A minibinder for a Planktothrix DUF29 protein

A leucine set on a helix among charged neighbours is the most distinctive residue of this site, offering a nonpolar foothold in polar surroundings. It belongs to the target, a DUF29 domain-containing protein from Planktothrix, whose sequence here may represent just one domain. All structures and binding outcomes below are computed, and none comes from an assay.

Target sequence: MEKLSQYQSLYEKDYYLWLQKTSEILDTRQLNQLDIDNLKAEIKNLKFNVKENLKTRLKTLIGNLLKLKYWTSEKEYNARGWLNNVIEQRLKIELSLEDSPSLRTLLDEIFLDCYDQARTDTLKTHQLPRDLFPLKTPFSLEDILNSDYLP

Starting binder, 73 residues: MRRRRRRRKARLEALVFLYRIRYSNYSNEEIREYLESFKEYFLSSFDDDGFDDDDAAFIFRIFRRFLKLLKYQ

A model of the two together, with the target as the first chain:
Amino acid sequence: MEKLSQYQSLYEKDYYLWLQKTSEILDTRQLNQLDIDNLKAEIKNLKFNVKENLKTRLKTLIGNLLKLKYWTSEKEYNARGWLNNVIEQRLKIELSLEDSPSLRTLLDEIFLDCYDQARTDTLKTHQLPRDLFPLKTPFSLEDILNSDYLP
Amino acid sequence: MRRRRRRRKARLEALVFLYRIRYSNYSNEEIREYLESFKEYFLSSFDDDGFDDDDAAFIFRIFRRFLKLLKYQ
């Protein structure tokens, strides 16, 4: 009881040591000694980080496509930077999909929320009129992910 | 497997090139020169491995992204 409690507390007090002890338990297959609760939390955190990274990339991509399509007064001065970022985000999403094909389903699930958030965040960041970007997405997810598509 | 690694490498090199354009403020001529070097490097790397039309299309799609940057200064 006391030793198991000390091991489990390491997750917050000395994360590297918690990893070492957890790895040793797994190497010896002493599954009854595993810190199941913190291992579940760790896996949940890893999944959350993967999803948040993908969301951020999709939102950034959408925001730059919106600027390219609708912020025509600024396009003369900044379109190259916006396009540079579109290319960057598409390459990063493509790398993620090659590593984890199941993330394609996640992109479908989060798309409309990501559009709403990208629209709102981009308008706020640049202090743009609320009606500059449409409330309903002008893009299909297929076009957003298509490297040949530019608005 | 070997095709997957080469295509992954091409995407990573494209990201490095994007960072160079951004931070060094490359001119259109500098971008064109790099694209020719990139093209020659990758085409020469495939001579003995069964480079096919799908590989050519993949590399061309990478190039097309960068060609669009030349529209802007």

The leucine is target Leu91. The binder lays its first and third helices along the target helix that carries it, and its loops reach target Arg80. Each trial makes one or more swaps in the incumbent, the best design so far. Swapped residues always belong to the binder.

1. Leu12Val, Leu18Val and Tyr19Trp alter the first helix, and Phe66Tyr the third. Leu18 rests on target Asn84, Ile87 and Glu88, Tyr19 hydrogen-bonds to target Glu88 and Lys92, and Leu12 and Phe66 make only glancing contact. Against the incumbent, the variant loses heavily on predicted affinity. No reliable pose emerges. Shorter nonpolar side chains and the missing Tyr19 hydroxyl may both contribute.

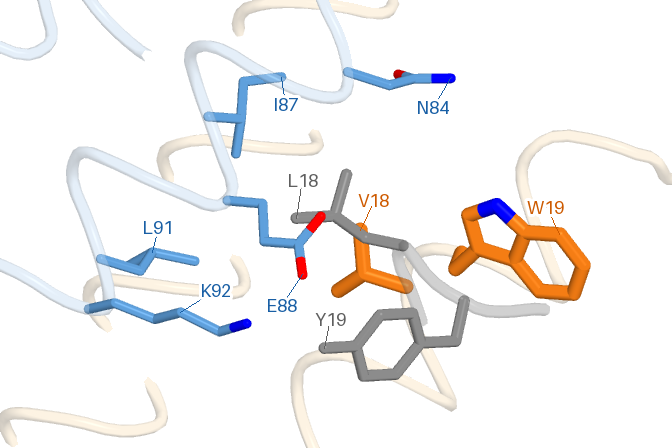
Tyr19Trp and Leu18Val near target Asn84, Ile87, Glu88 and Lys92, with old side chains gray, new ones orange and target residues blue. In every panel, a dashed line is a polar contact in that particular model; the discussion ignores those that don't recur across predictions.

2. Leu18Tyr changes the residue lying on target Asn84, Ile87 and Glu88. With it come Ile21Val, which was grazing target Arg80 and Asn84, and Phe66Leu, at the edge of target Ile87. On this prediction, the swaps would make binding much weaker. The complex is unresolved, perhaps because a tyrosine ring crowds the space that leucine fills.

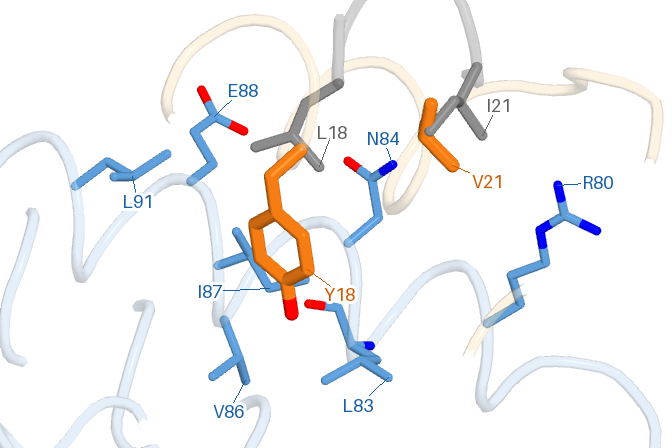
Leu18Tyr and Ile21Val, laid onto the earlier design's pose, near target Arg80, Asn84, Ile87 and Glu88.

3. The swaps are Arg11Lys, Tyr19Gln, Ile21Val and Lys68Ala. Arg11 lies across target Leu91 and Leu95 and pairs with Glu94, while Lys68, in the third helix, bonds to the backbone of target Asp148 and touches Leu150. Tyr19 and Ile21 sit as before. Per the model, the set probably leaves recognition about intact, and the incumbent stays. Lys11 forms salt bridges with both target Glu94 and Glu98, which may offset the hydrogen bonds lost at positions 19 and 68.

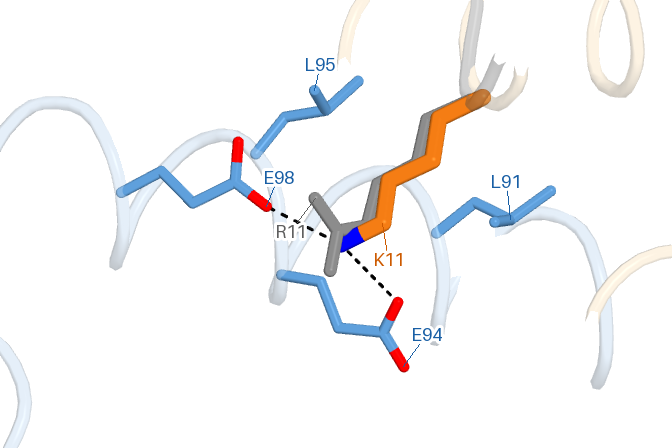
Arg11Lys beside target Leu91, Glu94, Leu95 and Glu98.

4. Leu15Ile acts alone, in the first helix, where leucine contacts target Glu88, Leu91 and Lys92. The variant's predicted grip tightens, and it becomes the incumbent. Ile15 keeps target Leu91 and Lys92 but leaves Glu88, and binder Asn28 gains a hydrogen bond to target Arg80. Branching nearer the backbone may fit the nonpolar patch better and slightly reseat the binder.

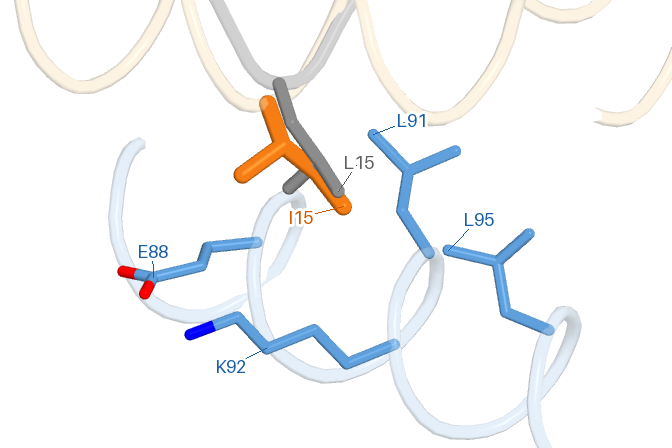
Leu15Ile among target Glu88, Leu91, Lys92 and Leu95.

5. Tyr26Lys and Ser27Gln change the loop beside target Arg80, to which Tyr26 makes a backbone hydrogen bond. Arg64His and Lys68Leu replace third-helix partners of target Asp148. If the binder takes on these swaps, its engagement will likely be severely impaired. The model finds no dependable arrangement. Positive charge is removed near an acid and added near an arginine, and either could be costly.

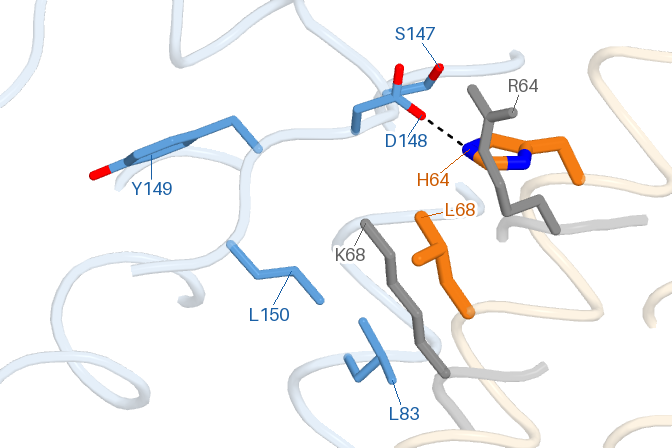
Lys68Leu and Arg64His near target Ser147, Asp148 and Leu150.

6. Arg8Lys, Arg11Lys and Val16Ala all fall in the first helix. Both arginines lie on target Leu95, Arg8 pairing with target Asp99 and Arg11 with Glu94, while Val16 has no lasting contact. The variant falls far behind the incumbent on predicted affinity and lacks a trustworthy pose. The contacts do not explain this, since charge is conserved and trial 3 tolerates Lys11.

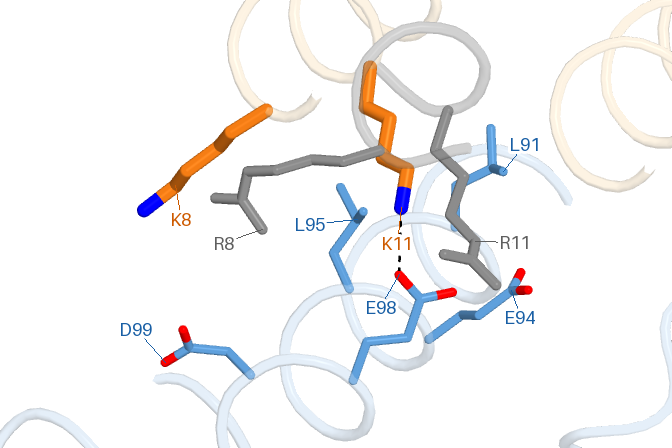
Arg11Lys and Arg8Lys near target Glu94, Leu95, Glu98 and Asp99.

7. Arg11Lys and Tyr19Gln return, with Tyr23Glu and Phe66Ile. Arg11 pairs with target Glu94, Tyr19 bonds to target Glu88 and Lys92, the loop residue Tyr23 is free of the target, and Phe66 brushes target Ile87. On this prediction, binding would be stronger, and all four swaps are kept. Lys11 again bridges target Glu94 and Glu98, although binder Arg4 loses its bridge to Glu98. This time Gln19 hydrogen-bonds to target Glu88. These polar matches plausibly help, but no single swap can be credited.

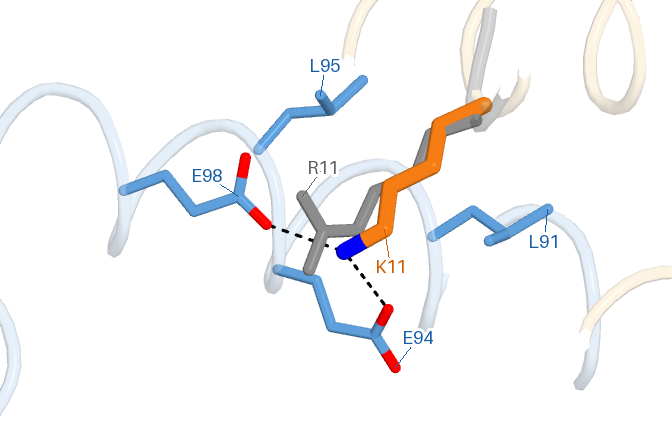
Arg11Lys with target Leu91, Glu94, Leu95 and Glu98.

8. Arg4Lys replaces a first-helix residue bonded to the backbone of target Glu98. In the second helix, Ile31Leu alters one that skims target Arg80, and Phe42Leu one with no steady contact. Per the model, the trio probably enhances recognition, and it is carried forward. Leu31 settles against target Arg80, while Lys4 lets go and binder Arg64 loses its bridge to target Asp148. Better packing on the arginine may outweigh those peripheral links.

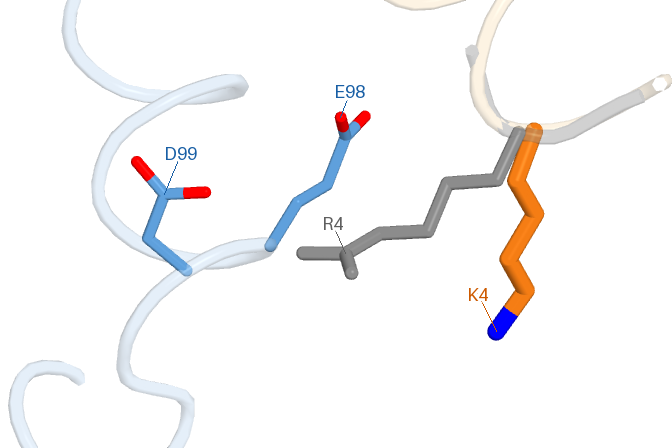
Arg4Lys near target Glu98 and Asp99.

9. Arg7Val and Lys9Leu in the first helix join Ala56Glu in the third. None of the old residues holds a contact with the target. The predicted grip loosens sharply, and no credible pose remains. Direct contacts offer no explanation, though the binder's fold or its reduced positive charge could be involved.

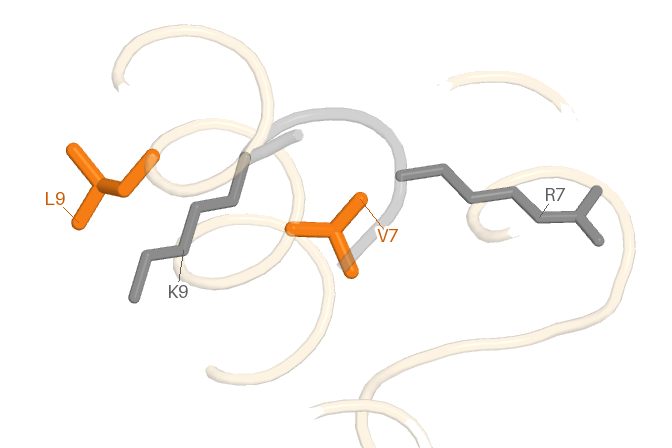
Lys9Leu and Arg7Val, with no target residue close enough to be drawn.

10. Ile15Met, Arg22Val and Lys68Ala are combined. Ile15 covers target Leu91 and Lys92, and Lys68 now only skirts the loop around target Ser147. Arg22, in the first helix, hydrogen-bonds to target Asn84, lies on Asn85 and pairs with Glu88. With these swaps, engagement will likely be greatly impaired. The model cannot place the binder with confidence. Valine can make neither of arginine's polar links, so it is a natural suspect.

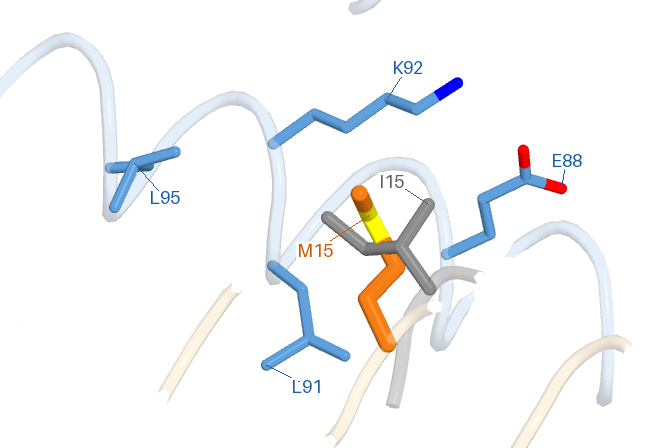
Ile15Met amid target Glu88, Leu91, Lys92 and Leu95.

11. Leu12Trp, Ile15Trp, Leu18Thr and Ile66Met recast the nonpolar face. Leu12 rests on target Leu95, Ile15 on Leu91 and Lys92, and Leu18 on Asn84, Ile87 and Glu88, while Ile66 grazes Ile87. Against the incumbent, the variant loses by a wide margin on predicted affinity. Its pose is undetermined. The tryptophans may hold the helices apart, while threonine offers target Ile87 less nonpolar surface.

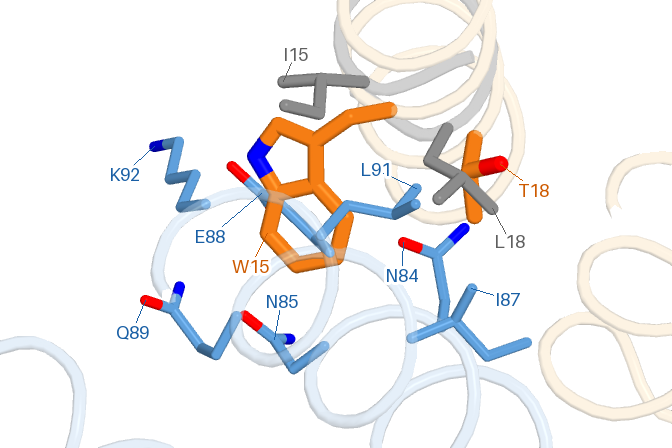
Ile15Trp and Leu18Thr, laid onto the earlier design's pose, near target Asn84, Ile87, Glu88 and Leu91.

12. Arg5Glu, Arg8Lys, Ala10Ile and Arg20Gln alter the first helix. Only Arg8 has steady contacts, lying on target Leu95 and pairing with Asp99. On this prediction, the swaps would strengthen binding, and the variant becomes the incumbent. Lys8 keeps Leu95 but drops the salt bridge, and the others stay clear of the target. The contacts do not account for the gain, but less repulsion within this arginine-rich helix may steady it.

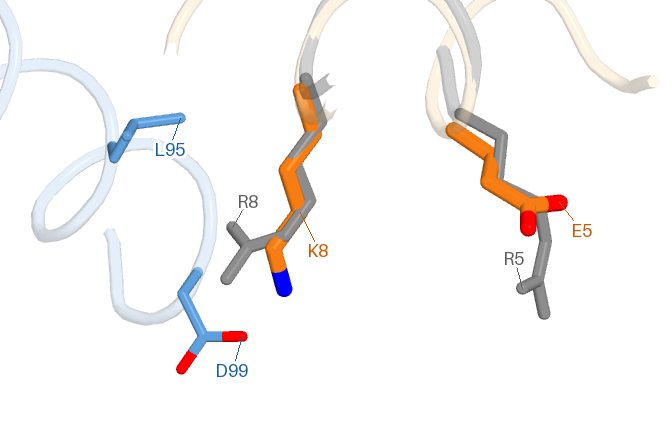
Arg8Lys and Arg5Glu near target Leu95 and Asp99.

13. Lys11Phe and Leu12Phe replace residues on target Leu95, with Lys11 also pairing with Glu94 and Glu98. Leu69Gln changes a third-helix residue nestled against target Arg80, Leu83, Asn84 and Ile87. Per the model, the set probably impairs recognition severely. No firm pose is found. Losing the salt bridges and putting an amide on a nonpolar patch are both plausible causes.

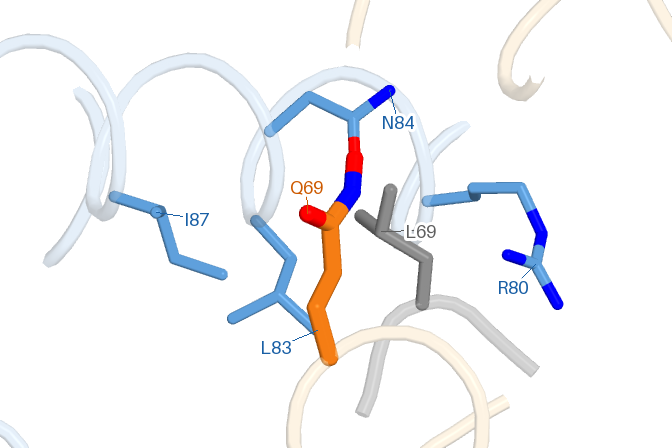
Leu69Gln facing target Arg80, Leu83, Asn84 and Ile87.

14. Leu69Phe is tested alone. The leucine fits against target Arg80, Leu83, Asn84 and Ile87, with a backbone hydrogen bond to Arg80. The predicted grip loosens greatly. Phe69 retains only its packing against Arg80. As both side chains are nonpolar, the likely issue is shape, with a broad, rigid ring sitting poorly where leucine fits.

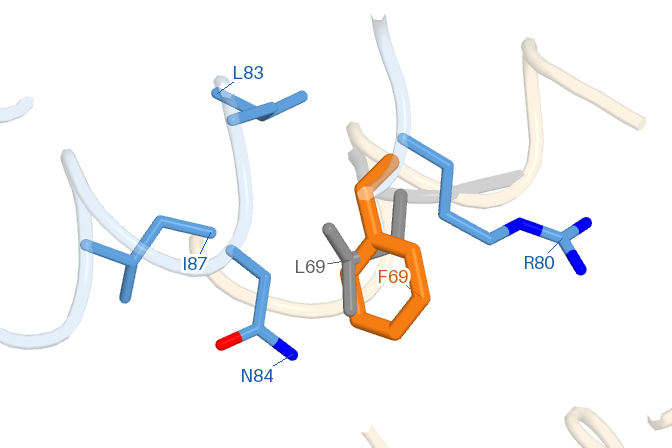
Leu69Phe beside target Arg80, Leu83, Asn84 and Ile87.

15. The swaps are Ile15Gln, Gln19Lys, Arg22Tyr and Arg65Tyr. Ile15 covers target Leu91, and Gln19 and Arg22 both engage target Glu88. From the third helix, Arg65 touches target Leu91 and Ser147 and pairs with Glu94. If the binder adopts this set, its engagement will likely be badly impaired. No convincing complex forms in the model, perhaps because salt bridges vanish just as Leu91 acquires a polar neighbour.

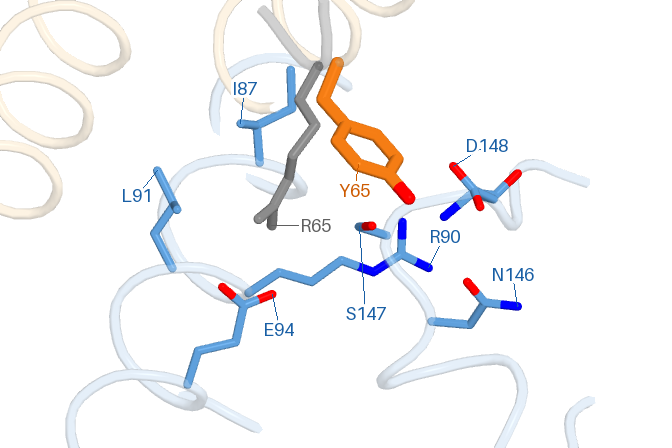
Arg65Tyr, laid onto the earlier design's pose, near target Ile87, Leu91, Glu94 and Ser147.

16. Leu12Met, Tyr26Phe, Arg65Glu and Leu69Phe come together. Leu12 lies on target Leu95, Tyr26 bonds to target Arg80, Arg65 pairs with target Glu94, and Leu69 covers target Leu83 and Ile87. The variant trails the incumbent badly on predicted affinity. Met12 only brushes Leu95, Phe26 keeps the backbone bond, and Glu65 trades the salt bridge for a hydrogen bond to target Ser147. Phe69 retains leucine's partners here, though perhaps with a poor fit. An acid near target Glu94 may add repulsion.

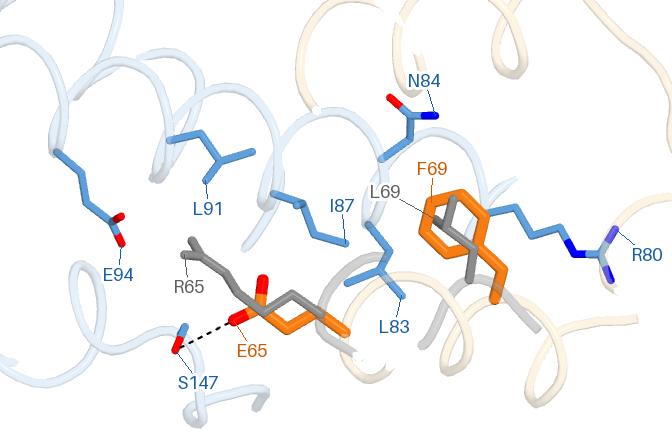
Leu69Phe and Arg65Glu near target Leu83, Ile87, Glu94 and Ser147.

17. Lys4Glu and Ile21Phe change residues that skim target Glu98 and Asn84, respectively, and Lys68Arg one bonded to the backbone of target Ser147. Tyr72Phe alters a loop residue lying on target Leu68, Lys75, Ala79, Arg80 and Leu83. On this prediction, binding would be weaker. Phe72 keeps those contacts and Arg68 adds target Asp148 and Leu150, but binder Arg22 leaves target Asn84. That central loss may outweigh the gains at the rim.

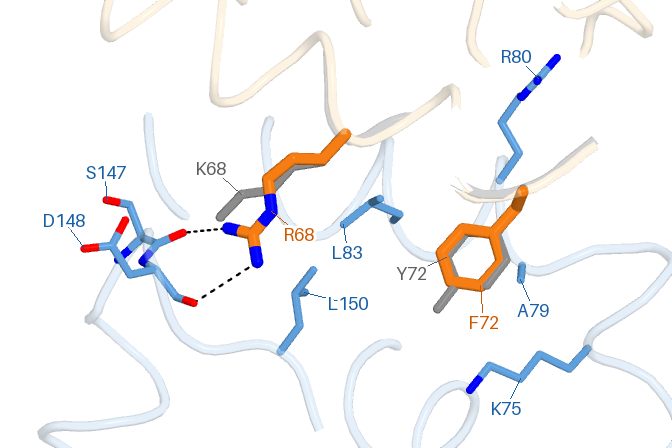
Tyr72Phe and Lys68Arg near target Lys75, Arg80, Leu83, Ser147 and Asp148.

18. Lys11Gln, Ala14Arg, Lys68Tyr and Tyr72Arg are made together. Lys11 pairs with target Glu94 and Glu98, Ala14 grazes target Leu91, Lys68 bonds to target Ser147, and Tyr72 lies by target Lys75 and Arg80. Per the model, recognition probably suffers greatly. The pose is uncertain. Gln11 cannot form salt bridges, Arg14 may crowd Leu91, and Arg72 would face like charges.

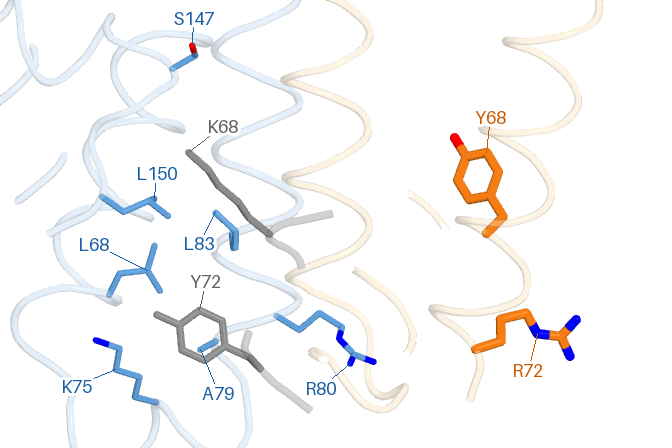
Tyr72Arg and Lys68Tyr, laid onto the earlier design's pose, near target Lys75, Arg80, Leu83 and Ser147.

19. Leu18Val, Tyr26Ala and Leu69Phe replace both leucines touching target Ile87 and a tyrosine bonded to target Arg80. The predicted grip loosens markedly. Neither Val18 nor Phe69 packs against Ile87, and binder positions 26, 69 and 72 lose their backbone bonds to Arg80. Both losses may matter, though Leu69Phe alone is already costly.

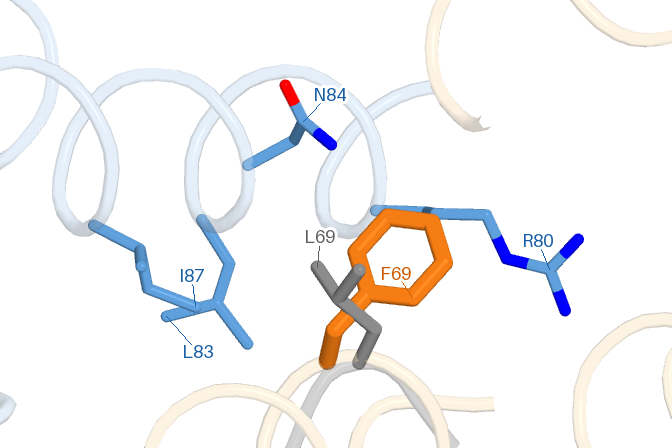
Leu69Phe with target Arg80, Leu83, Asn84 and Ile87.

The best design is the incumbent from trial 12, which accumulates the swaps of trials 4, 7, 8 and 12. It is predicted to bind far better than the start, with a confidently modelled interface.

Final binder: MRRKERRKKIKLEAIVFLQQIRESNYSNEELREYLESFKEYLLSSFDDDGFDDDDAAFIFRIFRRILKLLKYQ

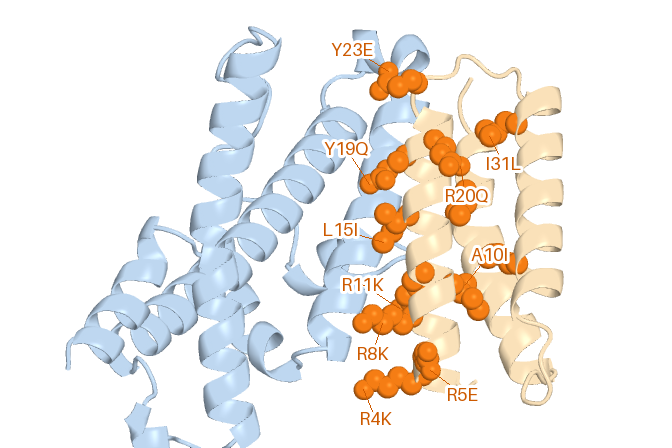
The final complex, with the target pale blue, the binder pale orange and side chains that differ from the start shown as orange spheres.

The predictions favor a strip of medium-sized aliphatic side chains along the target helix: binder Leu12 on target Leu95, Ile15 on Leu91, Leu18 on Ile87, and Leu69 on Leu83 and Ile87. The evidence is firmest for isoleucine over leucine at position 15 and leucine over phenylalanine at 69, the swaps tested alone. The other preferences are inferred from combinations.

Beside that strip, the predictions favor long polar side chains that meet the target's acids. Binder Lys11 serves target Glu94 and Glu98, Arg65 serves Glu94, and Arg22 and Gln19 serve Glu88, with Arg22 also holding Asn84. Around target Arg80, they favor packing from binder Leu31 and the Tyr72 ring, with hydrogen bonds from Asn28 and the nearby backbone. Salt bridges to target Asp99 and Asp148 appear dispensable.

The changes to avoid, on these predictions, are aromatic, polar or shortened side chains in the aliphatic strip, loss of positive charge at binder positions 11, 22 and 65, and new positive charge beside target Arg80. Positions away from the interface also need care, since swaps there can shift the predicted outcome in either direction.